The target was a bacterial toxin of the BrnT family, and the binder was an antibody Fv with heavy and light variable domains.

Target sequence: MKLVWDTQKRNKNLQKHGLAFEDADQVFMRPTLEFLDDRFEYGEDRWIAIGMLGVQCVALVYTEQGEALRVISMRKATKEEQNAYEKAVLF

Starting design: VH: QVKLVESGGGVVQPGRSLRLSCEASGFTFSYSDTHWVRQAPGKGLEWVAVITNNAGRKYYADSVKGRFTISRDNSKNTVFMQMDSLRAEDTAVYYCHRNDYESLIPFDYWGQGTLVTVSS VL: DIQMTQSPSTLSASVGDRVTITCRASQSIGNFLAWYQQKAGKAPKLLIYKASSLQSGVPSRFSGSGSETDFTLTISSLQPDDVATYYCQQLDMYPFTFGQGTKVEIK

Modelled complex:
Amino acid sequence: MKLVWDTQKRNKNLQKHGLAFEDADQVFMRPTLEFLDDRFEYGEDRWIAIGMLGVQCVALVYTEQGEALRVISMRKATKEEQNAYEKAVLF
Amino acid sequence: QVKLVESGGGVVQPGRSLRLSCEASGFTFSYSDTHWVRQAPGKGLEWVAVITNNAGRKYYADSVKGRFTISRDNSKNTVFMQMDSLRAEDTAVYYCHRNDYESLIPFDYWGQGTLVTVSS
Amino acid sequence: DIQMTQSPSTLSASVGDRVTITCRASQSIGNFLAWYQQKAGKAPKLLIYKASSLQSGVPSRFSGSGSETDFTLTISSLQPDDVATYYCQQLDMYPFTFGQGTKVEIK
């Protein structure tokens, strides 16, 4: 899987959330619960993926860019997001 | 109630192609993934591919990667698998499989399978 | 890929016997393991999910246990209706690999 990102956003996200965009490929190797992010009119389809990074449930925002995924943000999932993930994708 | 029906199986020579269909009917629970699982005659189950419900992300077993392509047409509630460069070892019954969740109790749906025979 | 090693490959037992089938993962999968039953000529049927949770409609003589790498399916008292092949599947990481199966027969 090919990932791309804006370097400033990657650095801000790491500083704010302690999560590196380089680790997003690990999230995608496991099941994700995905929603179209319709909070704004972005001019592109943005997805929210709820998934696992190790034992941590995370929320990852991304968009498709050609054959690559462009990572926009990654944070710890809320309790509600983790509960939704467990209902939807975990046995 | 959800019903899954596979179709598109048949007998083909090595190197040829087939397209499988998995048609779902009835009420479907939201946000389920559709998997293909195959079983060679007298052998065990092998997971083949998945297409995820919303984003349509696709994953493949190494044994089929680059040769098989999963896709869907949501307007027809149908998942497809294009199988190119078929080999004798692809001979199997192909099942489509969906898990839908409601209140943490999974609903387990399998089709009846469609037979693909690749013979030289 | 996570390899699932199932044992035994075949098992022959009498009606009423306690039957155990084991499944071992090549790396930790937490509790993301399912057990399936498949009768001849039929599609598989889910028995156990999350390693130990019994699917609705499955008789209580079936149980699952284990976590991480070592898992067991137990039939407390084998019945004629339990003649089938049983598979484990890990659901932690793509590809969602199956064990090779255990065929259970009545003596």

The site on the target comprised a helix end and loop running from Phe28 to Thr32, strand residues including Glu34, Trp47, Tyr62 and Glu64, and the C-terminal stretch from Glu86 to Phe91. Residues were numbered sequentially along each chain, without a standard antibody scheme. All structures were computed, so every effect on binding is a prediction and not a measurement. Each trial was built on, and compared with, the best design so far, called the incumbent.

## Trial 1

Heavy Y59F with light F32Y greatly reduced predicted binding. In the starting design, heavy Tyr59 in CDR-H2 hydrogen-bonded to the backbone of target Phe28, and light Phe32 in CDR-L1 packed against target Leu90. The substitutions removed a hydroxyl from one ring and added one to the other. The variant could not be placed reliably on the target, so no contacts were available to explain the loss.

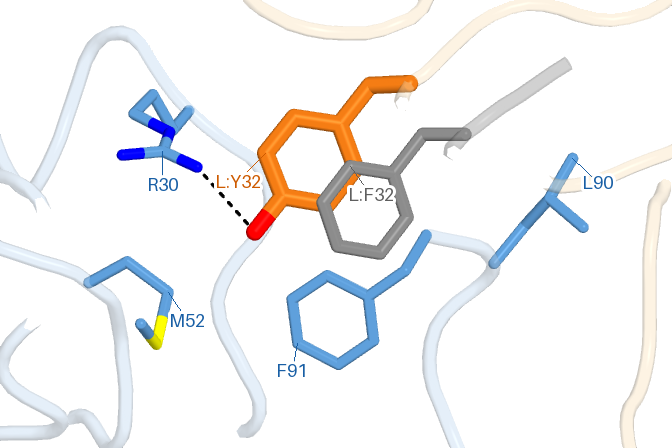
Light F32Y with target Arg30, Met52, Leu90 and Phe91; in close-ups the old side chain is gray, the new one orange and the target's residues blue. Dashes in these pictures mark polar contacts in a single prediction; some don't hold up in repeat predictions, and the text doesn't count them.

## Trial 2

Heavy G56L improved predicted binding. Glycine at this CDR-H2 position had made no stable contact, whereas leucine lay against target Trp47, Tyr62 and Glu64, probably covering exposed aromatic surface. Nearby, heavy Asn54 exchanged its hydrogen bond to the backbone of target Glu34 for bonds to the side chains of Glu34 and Tyr62. Heavy Arg57 also gained a bond to the backbone of target Phe28. This variant became the incumbent.

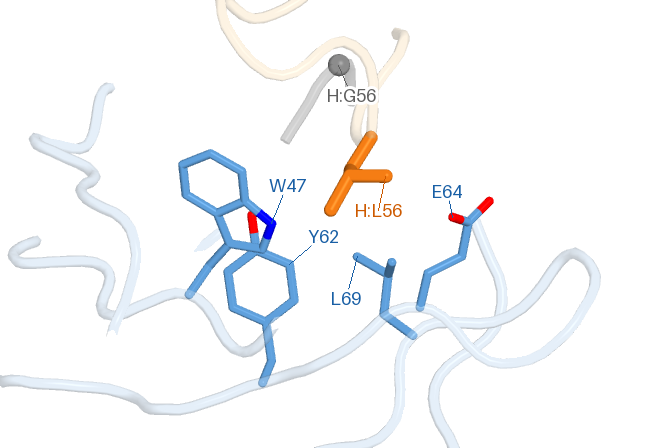
Heavy G56L with target Trp47, Tyr62, Glu64 and Leu69, the old binder superimposed on the new pose.

## Trial 3

With heavy Y59L and light Y49R, predicted binding fell sharply. Heavy Tyr59 had touched target Met1 and Met29 and bonded to the Phe28 backbone, but leucine retained only Met29. Light Tyr49, a framework residue, had packed against target Phe91, which arginine hardly reached. Losing either aromatic ring could have loosened the fit, and neither substitution was kept.

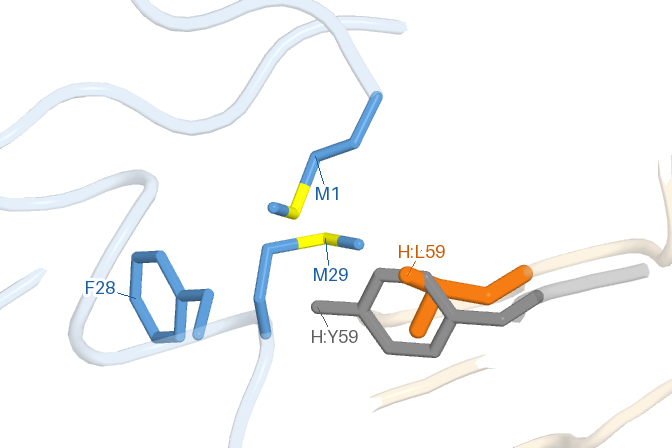
Heavy Y59L with target Met1, Phe28 and Met29.

## Trial 4

Heavy H97F and heavy L104F, both in CDR-H3, left predicted binding essentially unchanged. Position 97 made no persistent target contact as either histidine or phenylalanine. At position 104, phenylalanine rested on target Lys87 as leucine had, suggesting that either could cover the hydrocarbon part of the lysine. Small gains in contact elsewhere brought no net benefit, and the incumbent stood.

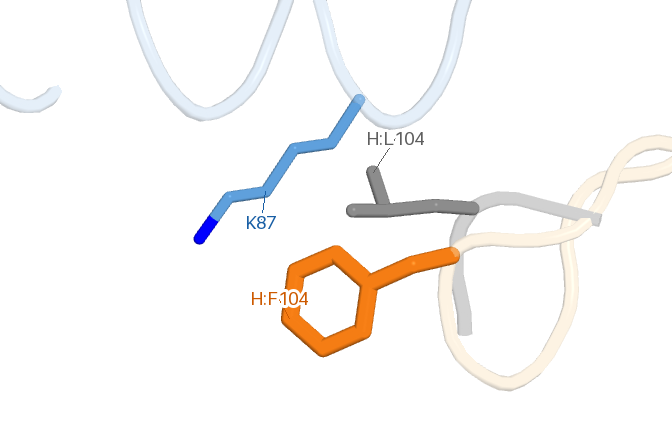
Heavy L104F with target Lys87.

## Trial 5

Combining heavy L56I, light F32Y and light F96M improved predicted binding. Heavy Ile56 kept the contacts with target Trp47, Tyr62 and Glu64, and light Met96 in CDR-L3 replaced phenylalanine against target Pro31. Light position 32 only grazed the target before and after. Elsewhere, heavy Asn99 gained packing on target Leu90, and light Tyr94 on Arg30. A subtly better fit was plausible, but no single substitution could be credited. All three were carried forward, including light F32Y, which had been part of the large loss in trial 1.

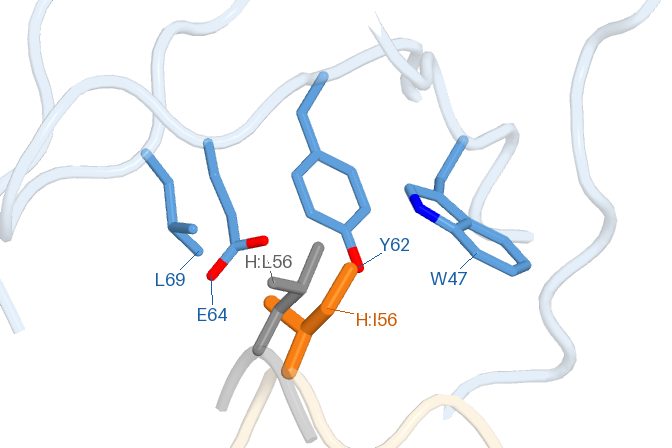
Heavy L56I with target Trp47, Tyr62, Glu64 and Leu69.

## Trial 6

Predicted binding was reduced by heavy I56L with heavy L104D. The restored leucine at 56 touched the same target residues as isoleucine. Aspartate at 104 scarcely met target Lys87, where leucine had packed. Despite its opposite charge it formed no salt bridge, suggesting that nonpolar bulk suited this position better, although the reversion at 56 may also have contributed. The incumbent was retained.

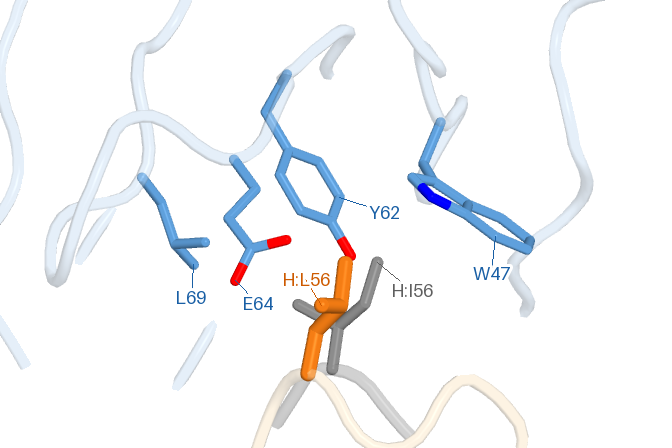
Heavy I56L with target Trp47, Tyr62, Glu64 and Leu69.

## Trial 7

Heavy Y101I together with light L91E reduced predicted binding. Heavy Tyr101 in CDR-H3 had packed on target Ala88 and Val89 and hydrogen-bonded to the Val89 backbone. Isoleucine lost the bond but extended the packing to Leu90. Light Glu91 in CDR-L3 still touched target Phe91, while light Lys50 no longer did. Poorer packing around that ring was one possible cause, but the two substitutions could not be separated, and both were dropped.

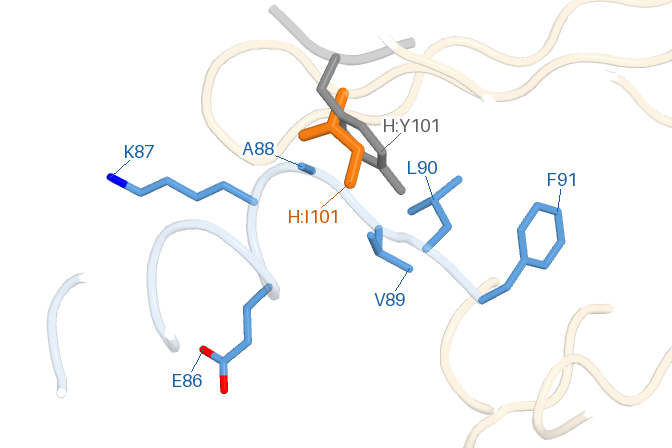
Heavy Y101I with target residues Glu86 through Phe91.

## Trial 8

Pairing heavy Y101I with light A34W also reduced predicted binding. This time heavy Ile101 contacted target Phe91 in place of Ala88 and Val89. Light Ala34 in CDR-L1 had packed against Phe91, yet the much larger tryptophan only brushed it and Val89. Heavy Asn99 and Leu104 lost their contacts with target Leu90 and Lys87, as might happen if added bulk displaced the target's C-terminus. The incumbent remained.

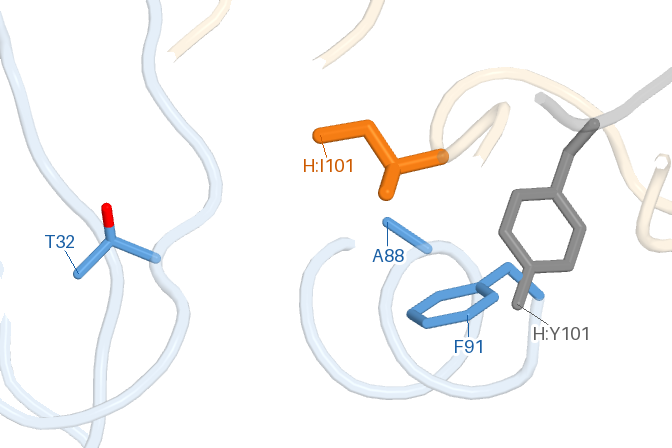
Heavy Y101I with target Thr32, Ala88 and Phe91, the old binder superimposed on the new pose.

## Trial 9

Light A34M with light D92E caused a large reduction in predicted binding. In the incumbent, light Ala34 lay against target Phe91, and light Asp92 in CDR-L3 held target Arg30 through a salt bridge and a backbone hydrogen bond. No dependable model of the new complex emerged. Crowding at position 34 would fit trial 8 as well, but the longer acid at 92 could not be excluded as a cause. Neither was kept.

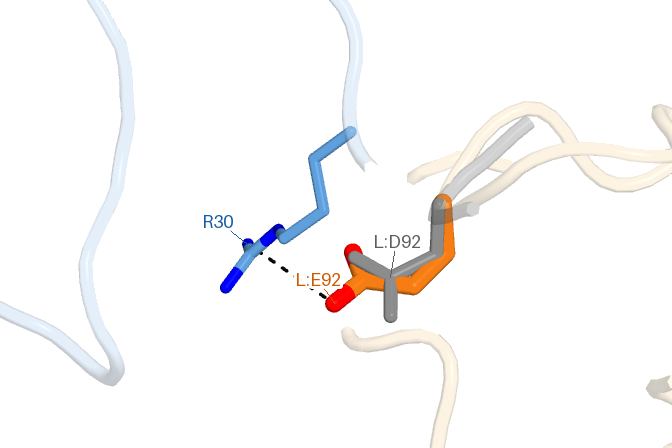
Light D92E with target Arg30.

## Trial 10

Predicted binding dropped steeply with heavy N54I, heavy I56K and light L91K. Heavy Ile54 packed on target Glu34 and Trp47 but could not replace the asparagine's hydrogen bonds to Glu34 and Tyr62. Heavy Lys56 abandoned the Trp47, Tyr62 and Glu64 patch, and heavy Arg57 lost its bond to the target Phe28 backbone. Light Lys91 stayed against target Phe91. Disruption of CDR-H2 was therefore the likelier explanation, and the variant was discarded.

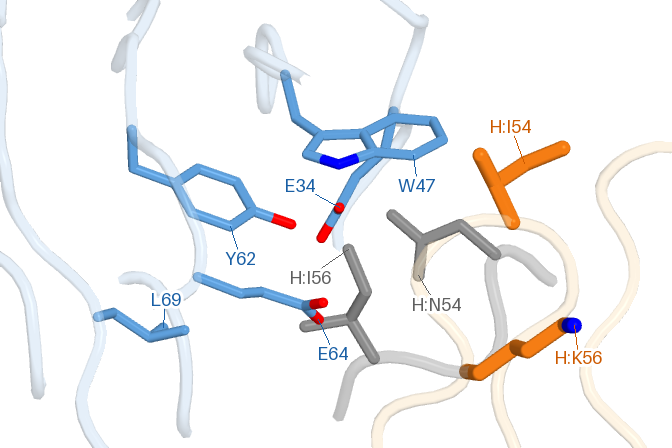
Heavy N54I and I56K with target Glu34, Trp47, Tyr62, Glu64 and Leu69.

## Trial 11

Heavy H97D alone greatly reduced predicted binding. Neither residue had a lasting target contact, so the effect appeared indirect. Light Leu91 lost target Phe91, and heavy Tyr101 lost Ala88 while gaining a bond to the target Thr32 backbone. Since phenylalanine had been tolerated here in trial 4, a small, negatively charged side chain may have disturbed the base of CDR-H3. Histidine was retained.

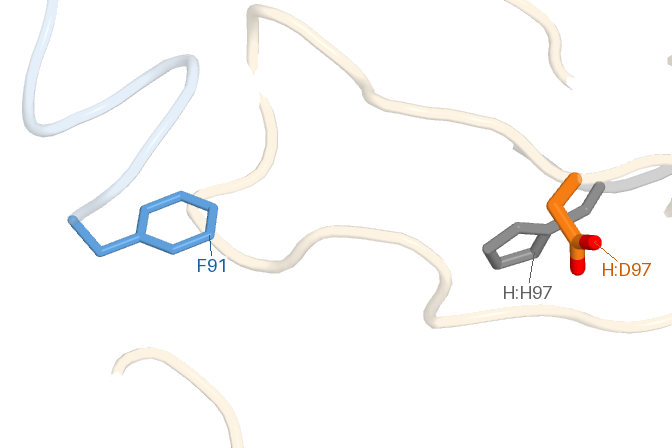
Heavy H97D with target Phe91.

## Trial 12

Light L91V made no appreciable difference to predicted binding. The shorter valine still packed against target Phe91, which apparently sufficed even though heavy Asn99 lost target Leu90 and light Lys50 lost Phe91. The latter contact had also vanished in trial 7, so its loss alone was unlikely to explain that result. The incumbent was unchanged.

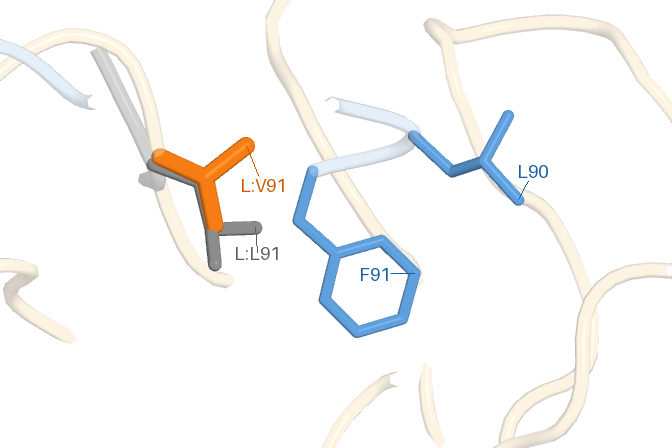
Light L91V with target Leu90 and Phe91.

## Trial 13

Heavy Y59F with heavy Y101V improved predicted binding. Heavy Phe59 gave up the bond to the target Phe28 backbone but packed on Met29 as well as Met1, a nonpolar setting suited to its ring. Heavy Val101 kept target Ala88 and lost both the packing and the bond at Val89. Neither tyrosine hydroxyl was thus essential in this background. The contacts did not fully explain the gain, and the contrast with trial 1 suggested that the effect of Y59F depended on its surroundings. Both substitutions entered the incumbent.

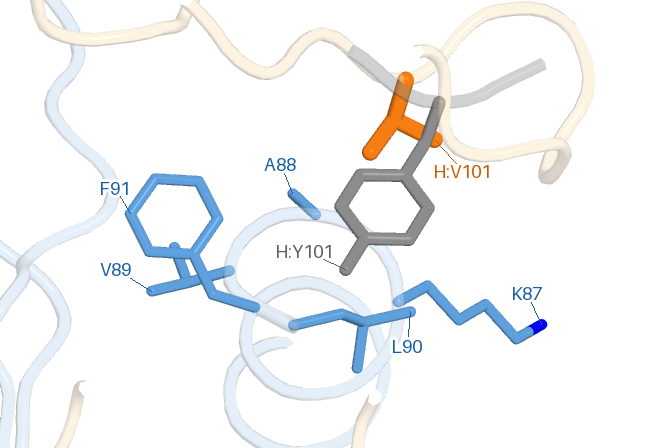
Heavy Y101V with target residues Lys87 through Phe91.

## Trial 14

Predicted binding improved with heavy N99I and light D92Y. Heavy Asn99 in CDR-H3 had no stable contact in the incumbent, whereas isoleucine packed against target Phe91. Light Tyr92 surrendered the salt bridge to target Arg30 but kept the backbone hydrogen bond, formed another hydrogen bond and packed against the arginine. Heavy Arg57 also gained a bond to the Arg30 backbone. Added packing at either position may have outweighed the lost charge pair, and both substitutions were carried forward.

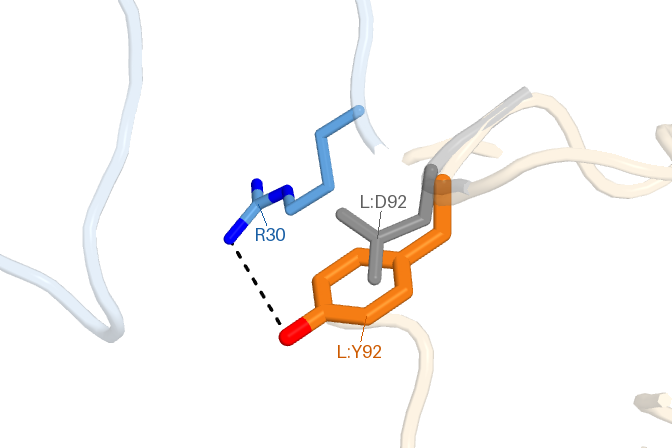
Light D92Y with target Arg30.

## Trial 15

Light L91R left predicted binding about the same. Arginine packed against target Phe91 as leucine had, perhaps through its hydrocarbon stem or flat guanidinium group. Charge at this position was therefore not in itself a sufficient explanation for the losses in trials 7 and 10. Leucine was retained.

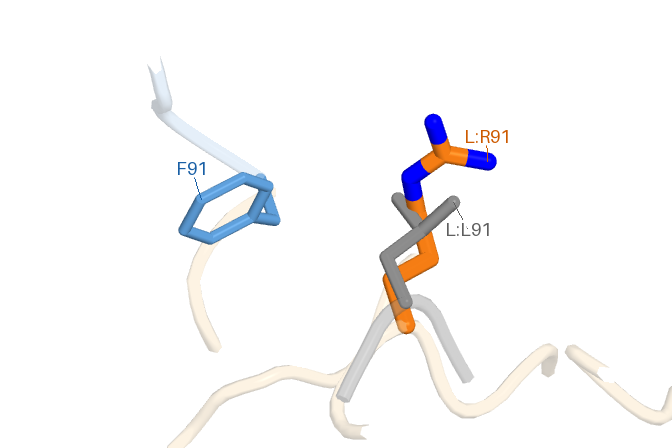
Light L91R with target Phe91.

## Final design

The best design came from trial 14 and carried heavy G56I, Y59F, N99I and Y101V with light F32Y, D92Y and F96M. Its predicted binding was greatly improved over the start, and its interface was modeled with confidence.

Final sequence: VH: QVKLVESGGGVVQPGRSLRLSCEASGFTFSYSDTHWVRQAPGKGLEWVAVITNNAIRKFYADSVKGRFTISRDNSKNTVFMQMDSLRAEDTAVYYCHRIDVESLIPFDYWGQGTLVTVSS VL: DIQMTQSPSTLSASVGDRVTITCRASQSIGNYLAWYQQKAGKAPKLLIYKASSLQSGVPSRFSGSGSETDFTLTISSLQPDDVATYYCQQLYMYPMTFGQGTKVEIK

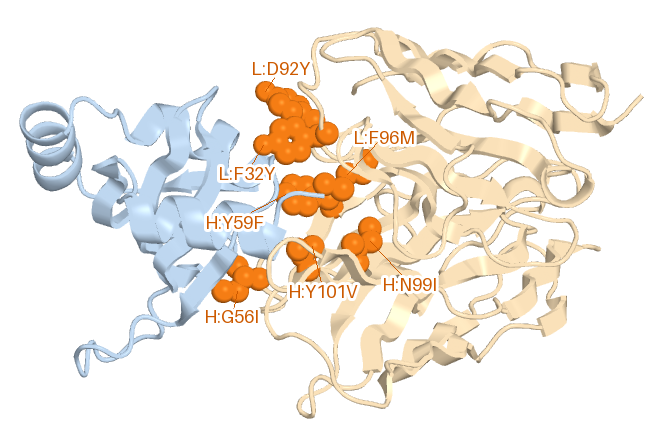
The whole final complex, with the target pale blue, the binder pale orange and side chains that differ from the start as orange spheres.

## What the predictions favored

On the target's strands, the predictions favored a branched hydrophobic residue at heavy 56 over Trp47 and Tyr62, beside heavy Asn54 and Arg57 as polar partners for Glu34. Around target Met29 to Pro31, the favored designs had an aromatic ring at heavy 59, tyrosine at light 92 against Arg30, and packing from light Met93, Tyr94 and Met96. At the target's C-terminus, they offered nonpolar side chains: heavy Ile99 against Phe91, Val101 against Ala88 and Leu104 against Lys87. Light 91 also met Phe91 and accepted leucine, valine or arginine.

The clearest substitution to avoid was aspartate at heavy 97, although that position lacked a stable target contact. On weaker evidence from combined substitutions, the predictions also disfavored enlarging light Ala34, replacing light Tyr49 with arginine, removing the hydrogen bonds of heavy Asn54, and placing charge at heavy 56 or 104.